A lysine sits one residue from the end of our target, an invasion associated locus B family protein from unclassified Devosia. The starting design, a 79-residue minibinder, meets that lysine with its N terminus, its first helix and a loop, while laying its first strand alongside a strand of the target. All structures and outcomes here are computational predictions, not measurements.

Target sequence: MLGGLLLLALVTGPVSAQDAPVAAEPLQIGPANDSPQPWAINCSNEVGRDTIVCTMTQALVARDSNQRIIAATIYRPSPDAAALLRINLPHGILLQQGVDVSIDAGAPTRVPITIADQNGSYATLELTADLLVALQGGGLVTFGVKAANGEAVGFQLSLKGFTSAFAKL

Starting binder: MNEPARRLLRELAARGYRAALREYPEDGRARLAVEGDPELVALFVDTDGRADEEALFERFLENFDEFKGEPWVEVPPEE

The predicted pose of the binder on its target:
């Protein structure tokens, strides 16, 4: 009763090998609140001062857990300076590749990730005149990164209300 | 823009209060929070009746995307 040691391999032909290109598919995540407006303006003063500083923000959360995934903050570092976009990204991404920023189907701009803390990783992009025109005329901005496992991941923010919020910033 | 809320923020700041405003530009909705005045806090707070104003205010300033559970006062817009 020996000799059942023959193998059985022979058959396979799975078809699921037709993979997408390396380009990321955007993740579908929602705003941090139920507001119909993606951009909020936040203003405050420093303790003991009457100088008011404002920022313009949008954040996305995982719909199942309400955990923050990404945040974008726009601010001016001084009254005469160009506005900056600060991008807060989650931990567990490949930092060396930076973050690719694109508006709609436009060509991406690669932005370095320069700081990390307990809340994630950060990249900062100067909002040039050309970039502002694209943001004000666009529908979506996409932040493309690679996860630690090498998988391409995209996060999308709505540009609805961007022009109105930026004008009040 | 919610001009009443921005005017209140400026007045509070000028009087030495620490205050924060969150505004939604397209419909003019705004929320205002004030640190350090118990009467103003009693006016603004009570989703849970025990909000720690200083911690909530600092949490807001450190996390611009946090909107829920804060002791904020809705300020009606002007048309």
């Amino acid at each position: 009763m020996l000799g059942g040691l023959l193998l059985l391999a022979l058959v396979t032909g799975p078809v699921s090998a037709q993979d997408a290109p390396v380009a990321a598919e955007p993740l579908q995540i929602g705003p941090a609140n139920d507001s119909p407006q993606p951009w909020a303006i936040n203003c405050s003063n420093e303790v003991g001062r009457d100088t008011i500083v404002c920022t313009m923000t949008q954040a996305l959360v995982a719909r199942d857990s309400n955990q923050r995934i990404i945040a974008a903050t726009i601010y001016r570092p001084s009254p005469d300076a160009a506005a900056l976009l600060r991008i807060n990204l989650p931990h567990g991404i490949l930092l060396q590749q930076g973050v690719d920023v694109s508006i709609d189907a436009g060509a991406p701009t690669r932005v370095p990730i320069t700081i990390a803390d307990q809340n994630g990783s950060y990249a900062t992009l100067e909002l040039t005149a050309d970039l502002l025109v694209a943001l004000q005329g666009g529908g979506l901005v996409t932040f493309g990164v690679k996860a630690a496992n090498g998988e391409a991941v995209g996060f999308q923010l709505s540009l609805k209300g961007f022009t109105s919020a930026f004008a009040k910033l | 823009m919610n001009e009443p809320a921005r005017r209140l923020l400026r007045e509070l700041a000028a009087r030495g209060y620490r205050a924060a405003l969150r505004e939604y530009p397209e419909d003019g909705r705004a929320r205002l929070a004030v640190e350090g005045d118990p009467e103003l806090v009693a006016l603004f707070v009570d989703t849970d009746g025990r909000a720690d104003e200083e911690a909530l205010f600092e949490r807001f300033l450190e996390n611009f995307d946090e909107f829920k559970g804060e002791p904020w006062v809705e300020v009606p817009p002007e048309e």

The lysine is target Lys168. In the paired strands, binder Leu21 and Glu23 form backbone hydrogen bonds with target Cys43 and Ile41, respectively. Each candidate makes one change to the working design, meaning the best binder so far.

## Candidate 1: p.Arg18Pro

Next to the starting design, the p.Arg18Pro variant is predicted to bind the target about equally well. Binder position 18 lies in the loop before the first strand, and both arginine and proline rest against target Val47.

The binder shifts, bringing its Arg6 against target Ile52 and its Leu9 to Ser44 and Asn45, while its Ala13 leaves Asp50. Valine is nonpolar, so a proline ring may serve it as well as arginine's hydrocarbon stem. The change is not kept.

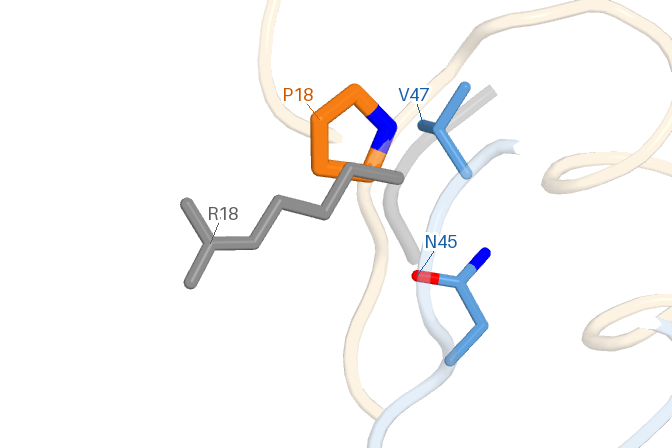
The p.Arg18Pro change, with the old side chain in gray, the new one in orange, and target Asn45 and Val47 in blue. In every panel, a dashed line is a polar contact in that particular model; the description keeps to bonds found in a majority of the models.

## Candidate 2: p.Pro71Asp

Let's talk about p.Pro71Asp. It greatly helps predicted binding. Neither proline nor aspartate makes a lasting contact with the target from this binder loop.

The differences appear elsewhere as the binder repositions. Its Met1 trades contact with target Lys168 for a backbone hydrogen bond to Ala167, its Asn2 takes up contact with Lys168, and its Arg6 settles against Ile52. Binder Ala13 and Pro25 lose target Asp50 and Ile41, respectively. Removing a rigid proline may let the fold settle differently, but the contacts do not establish the cause. This candidate becomes the working design.

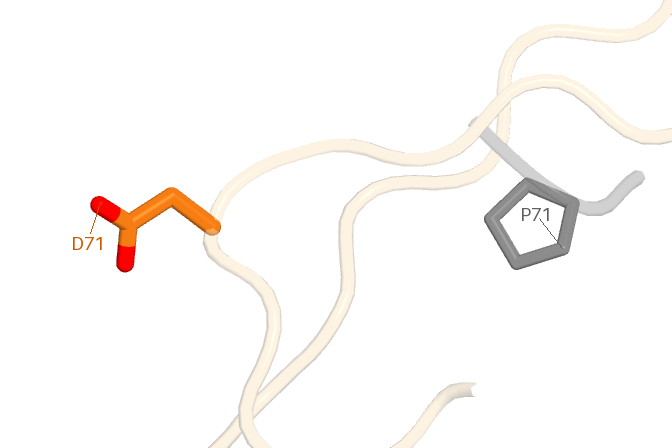
The p.Pro71Asp change, with the old binder overlaid on the new pose and no target residue close enough to draw.

## Candidate 3: p.Pro25His

Under p.Pro25His, the interface is expected to become much weaker. Binder Pro25, just past the first strand, nestles against Ser164, Ala165 and Lys168 in the target's helix. Histidine finds no stable partner.

Binder Met1 moves from target Ala167 to Cys43 and Ile52, and binder Arg6 loses a hydrogen bond to the backbone of Leu169. The compact proline ring probably fits this surface in a way the larger, more polar histidine cannot. Proline stays.

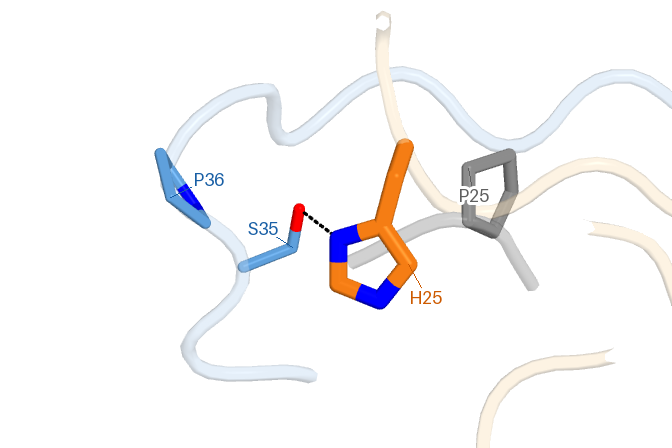
The p.Pro25His change near target Ser35 and Pro36, with the old binder overlaid on the new pose.

## Candidate 4: p.Leu21Phe

According to the structural model, p.Leu21Phe sharply decreases binding. This position in the binder's first strand keeps its backbone hydrogen bond with target Cys43, so that bond cannot explain the drop.

Some contacts appear, including binder Arg10 against target Asp50, but binder Met1, Asn2 and Arg6 lose their links to target Ala167, Lys168 and Leu169. The bulky ring may disturb how the binder meets the end of the target chain. The working design keeps leucine.

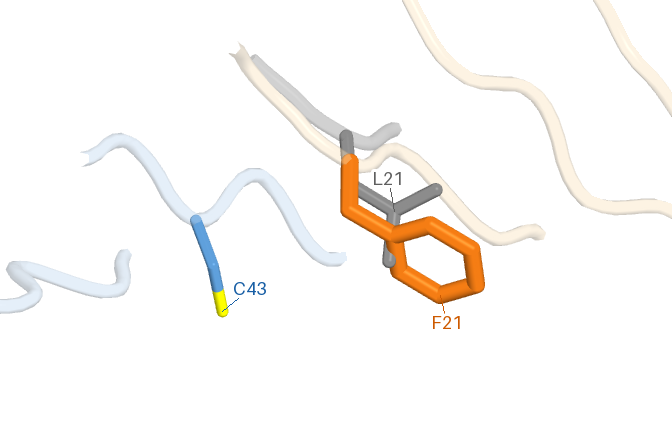
The p.Leu21Phe change beside target Cys43.

## Candidate 5: p.Ala19Met

Next to the working design, the p.Ala19Met variant is predicted to bind far worse. Binder Ala19 sits in the first strand, where its backbone hydrogen bonds to target Asn45.

With methionine, the binder cannot be placed reliably on the target, so there are no new contacts to interpret. One possibility is that a long side chain does not fit where the backbones approach so closely. Alanine stays.

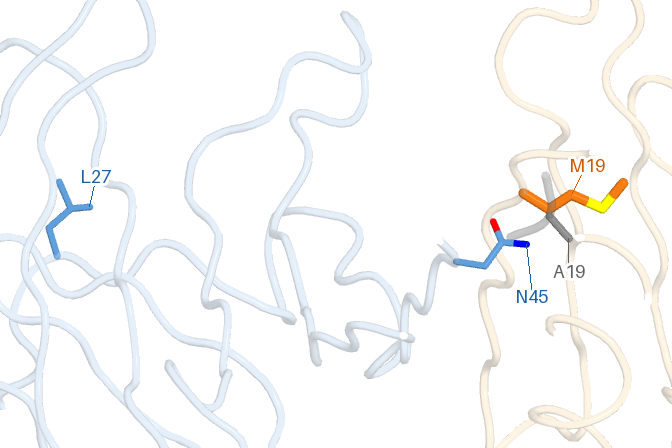
The p.Ala19Met change with target Leu27 and Asn45.

## Candidate 6: p.Arg6Leu

Now consider p.Arg6Leu. It badly hurts modelled binding. From the binder's first helix, Arg6 lies against target Ile52 and donates hydrogen bonds to the backbones of Ile52 and Leu169.

Leucine is shorter, has no side-chain donors, and holds no consistent contact. The binder moves, and its Met1, Asn2 and Leu9 lose contacts too. Arginine's reach and polar tip seem to matter here, and the change is dropped.

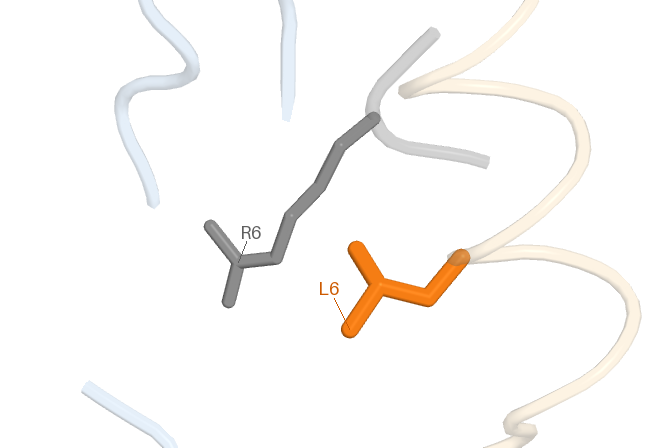
The p.Arg6Leu change, with the old binder overlaid on the new pose and no target residue near enough to show.

## Candidate 7: p.Arg6Ile

Under p.Arg6Ile, the computed interface becomes much weaker. No dependable arrangement of the complex emerges this time.

Like leucine, isoleucine cannot reproduce arginine's hydrogen bonds to target Ile52 and Leu169. It also branches close to the backbone, which tends to suit helices less well and could add to the cost. The binder keeps Arg6.

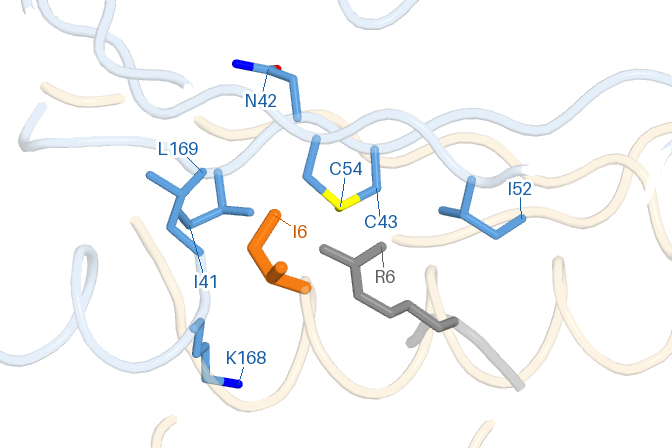
The p.Arg6Ile variant laid onto the earlier design's pose, with target residues including Cys43, Ile52, Cys54 and Leu169.

## Candidate 8: p.Gly28Tyr

According to the structural model, p.Gly28Tyr increases binding. Position 28 lies in the binder loop after the first strand, and neither residue touches the target consistently.

Nearby, binder Glu26 gains a hydrogen bond to target Ser164 and gives up contact with Lys160. Tyrosine allows fewer backbone shapes than glycine, so it may help indirectly by steadying the loop. The working design now carries both p.Pro71Asp and p.Gly28Tyr.

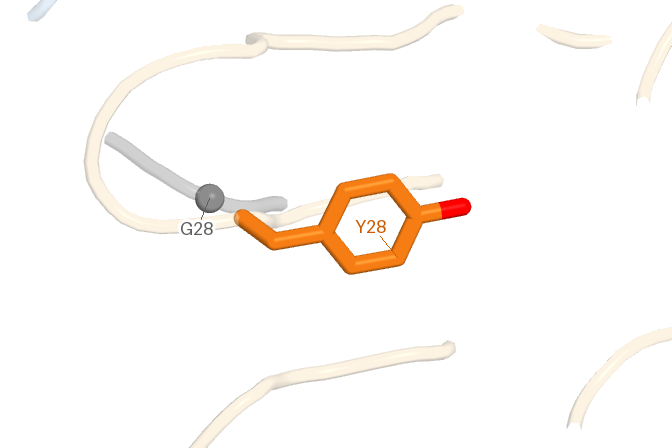
The p.Gly28Tyr change, with no target residue close enough to draw.

## Candidate 9: p.Arg22Tyr

Compared with the updated working design, the p.Arg22Tyr variant is predicted to bind worse. Arg22, in the binder's first strand, touches target Ile29 and Ala40, hydrogen bonds to Asn42 and the backbone of Pro31, and forms a salt bridge with Asp34.

Tyrosine only leans against target Asn42. Binder Tyr24 also loses target Gln37, and the bond from binder Glu26 to Ser164 disappears. A stiff, neutral ring appears to suit this partly acidic patch less than a flexible, positive side chain. Arginine stays.

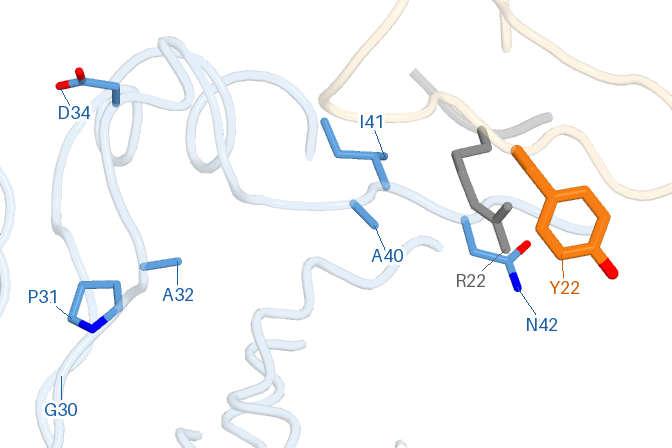
The p.Arg22Tyr change among target residues including Pro31, Asp34, Ala40 and Asn42.

## Candidate 10: p.Arg10Pro

Let's turn to p.Arg10Pro. It severely hurts predicted binding. Arg10, in the binder's first helix, forms a salt bridge with target Asp50. Proline still touches Asp50 but has no charge to offer.

Proline also lacks the backbone NH that a helix relies on. A distorted helix could explain why binder Asn2 lets go of target Lys168, and why binder Arg6 swaps its hydrogen bond to the Ile52 backbone for one to Lys168. The change is set aside.

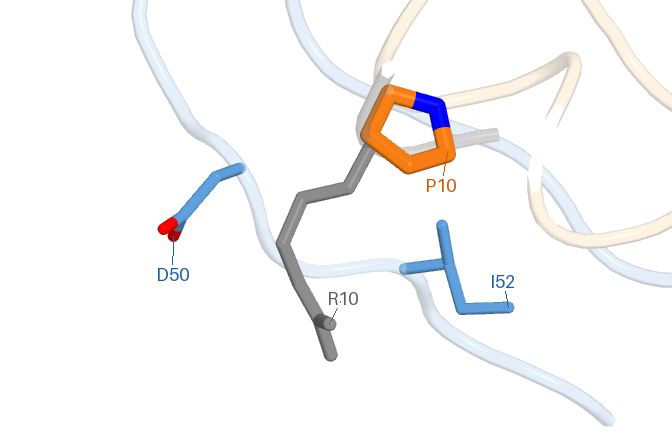
The p.Arg10Pro change beside target Asp50 and Ile52.

## Candidate 11: p.Glu35Lys

Under p.Glu35Lys, the interface is expected to become far weaker. Glu35, in a binder loop, only grazes target Leu27, and lysine makes no persistent contact.

That small local difference does not explain the result. Elsewhere, binder Asn2 loses target Lys168, and binder Arg6 loses its hydrogen bond to Ile52. Reversing the charge might unsettle the binder's own arginine-rich fold. Glutamate stays.

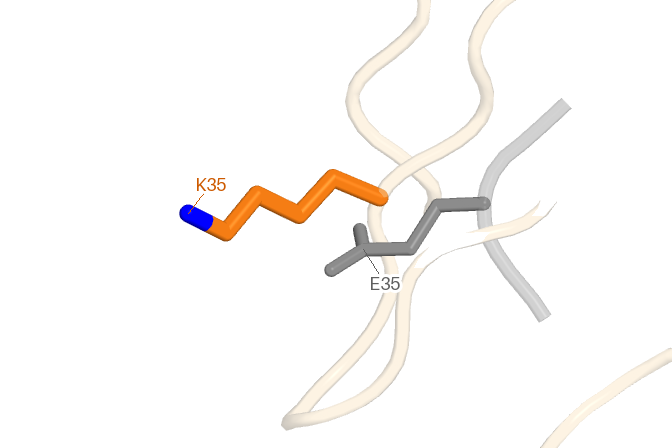
The p.Glu35Lys change, with no target residue near enough to show.

## Candidate 12: p.Arg22Lys

According to the structural model, p.Arg22Lys leaves binding about the same. Lysine keeps this strand position's contact with target Ala40 but loses arginine's hydrogen bonds, its salt bridge and its contact with Ile29. Binder Glu26 gains some packing against target Ser164.

Arginine's polar network therefore looks less essential than its size suggests. Lysine shares flexibility, positive charge and the Ala40 contact with arginine, and any of these may separate it from tyrosine. With no clear gain, the working design retains Arg22.

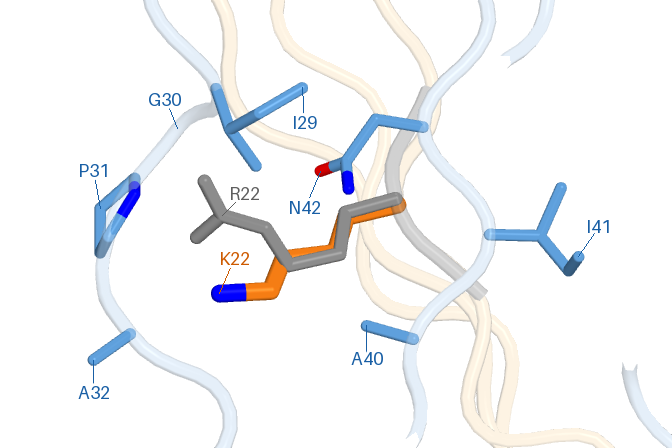
The p.Arg22Lys change among target residues including Ile29, Pro31, Ala40 and Asn42.

## Candidate 13: p.Pro25Leu

Next to the working design, the p.Pro25Leu variant is predicted to bind worse. Leucine gives up proline's contacts with target Ser164, Ala165 and Lys168 and finds no lasting replacement. The binder shifts, its Arg22 and Tyr24 both leave target Ala40, and Arg22 loses its hydrogen bond to Asn42.

Being nonpolar is apparently not enough. Since histidine also loses the target helix, proline's shape and its restraint on the loop are the likelier assets. Proline is kept.

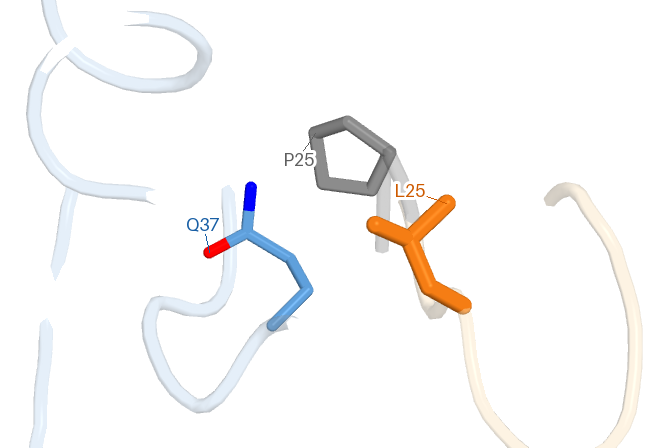
The p.Pro25Leu change near target Gln37, with the old binder overlaid on the new pose.

## Candidate 14: p.Leu21Lys

Let's look at p.Leu21Lys. It hurts computed binding. The backbone hydrogen bond to target Cys43 survives, and binder Glu23 gains packing against target Ile41. However, binder Arg22 loses target Ala40 and Asn42, and Glu53, in the binder's second helix, loses its salt bridge to Lys168.

Both phenylalanine and lysine preserve the strand pairing here while disturbing other contacts. This suggests that a medium-sized aliphatic side chain helps position its neighbors. Leucine stays.

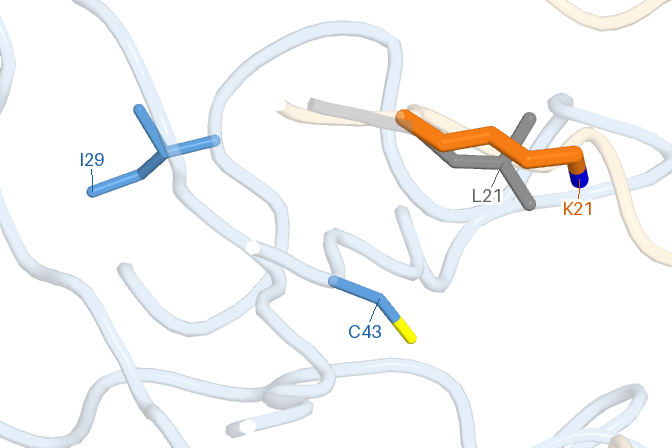
The p.Leu21Lys change with target Ile29 and Cys43.

## Candidate 15: p.Arg6Trp

Under p.Arg6Trp, the modelled interface becomes much weaker. Tryptophan does reach the target from the binder's first helix, lying against Cys43 and Cys54, but it loses arginine's hydrogen bonds to the backbones of Ile52 and Leu169.

The binder repositions, with its Asn2 leaving target Lys168 and its Leu9 leaving Cys43. As with leucine and isoleucine, hydrophobic surface seems a poor substitute for those hydrogen bonds. The change is not kept.

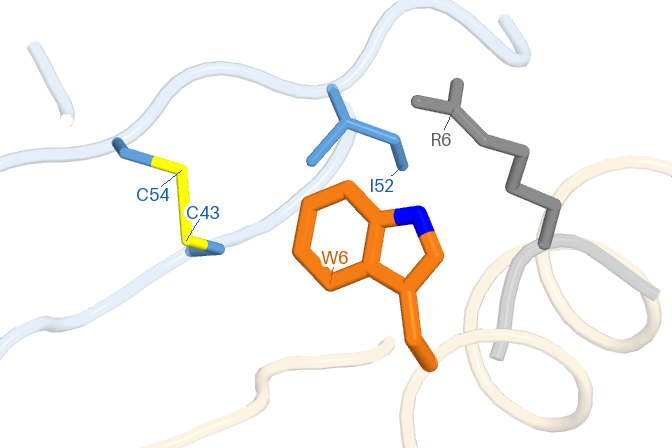
The p.Arg6Trp change beside target Cys43, Ile52 and Cys54, with the old binder overlaid on the new pose.

## What the predictions favor

The best design overall is candidate 8, which carries p.Gly28Tyr and p.Pro71Asp. It is predicted to bind far better than the start, and its interface is modelled with confidence.

Final binder: MNEPARRLLRELAARGYRAALREYPEDYRARLAVEGDPELVALFVDTDGRADEEALFERFLENFDEFKGEDWVEVPPEE

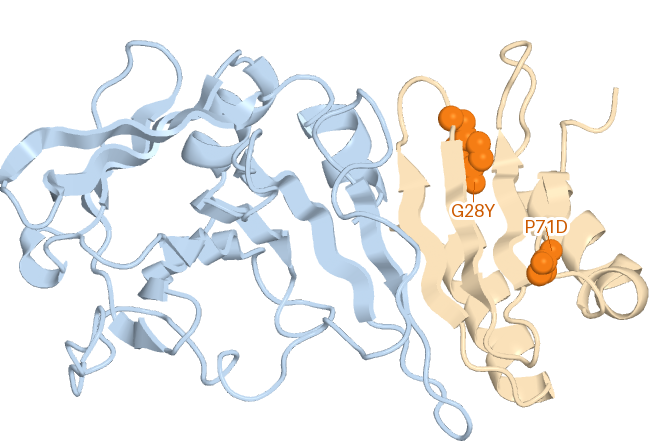
The whole final complex, with the target in pale blue, the binder in pale orange, and the side chains of binder Tyr28 and Asp71 as orange spheres.

The predictions favor a binder that pairs its backbone with the target's, using Ala19, Leu21 and Glu23 to meet target Asn45, Cys43 and Ile41. Side chains still matter along this strand: small alanine beats methionine at 19, and leucine beats phenylalanine or lysine at 21. Position 22 does better with flexible, positive arginine or lysine than with tyrosine.

From the binder's first helix, the predictions favor arginine at 6 to bond with the backbone of target Ile52 and Leu169, and arginine at 10 opposite Asp50. In the loop after the strand, they favor proline at 25 against the target helix. Binder Asn2, Glu23 and Glu53 engage target Lys168, binder Tyr24 and Arg31 engage Asp34, and binder Glu26 bonds to Ser164, though no candidate tests those positions.

Away from direct contact, tyrosine at binder position 28 and aspartate at 71 are favored, probably for indirect reasons. The changes to avoid, on these predictions, are hydrophobic replacements for Arg6, proline at helix position 10, extra bulk at 19 or 21, histidine or leucine in place of Pro25, and lysine in place of Glu35.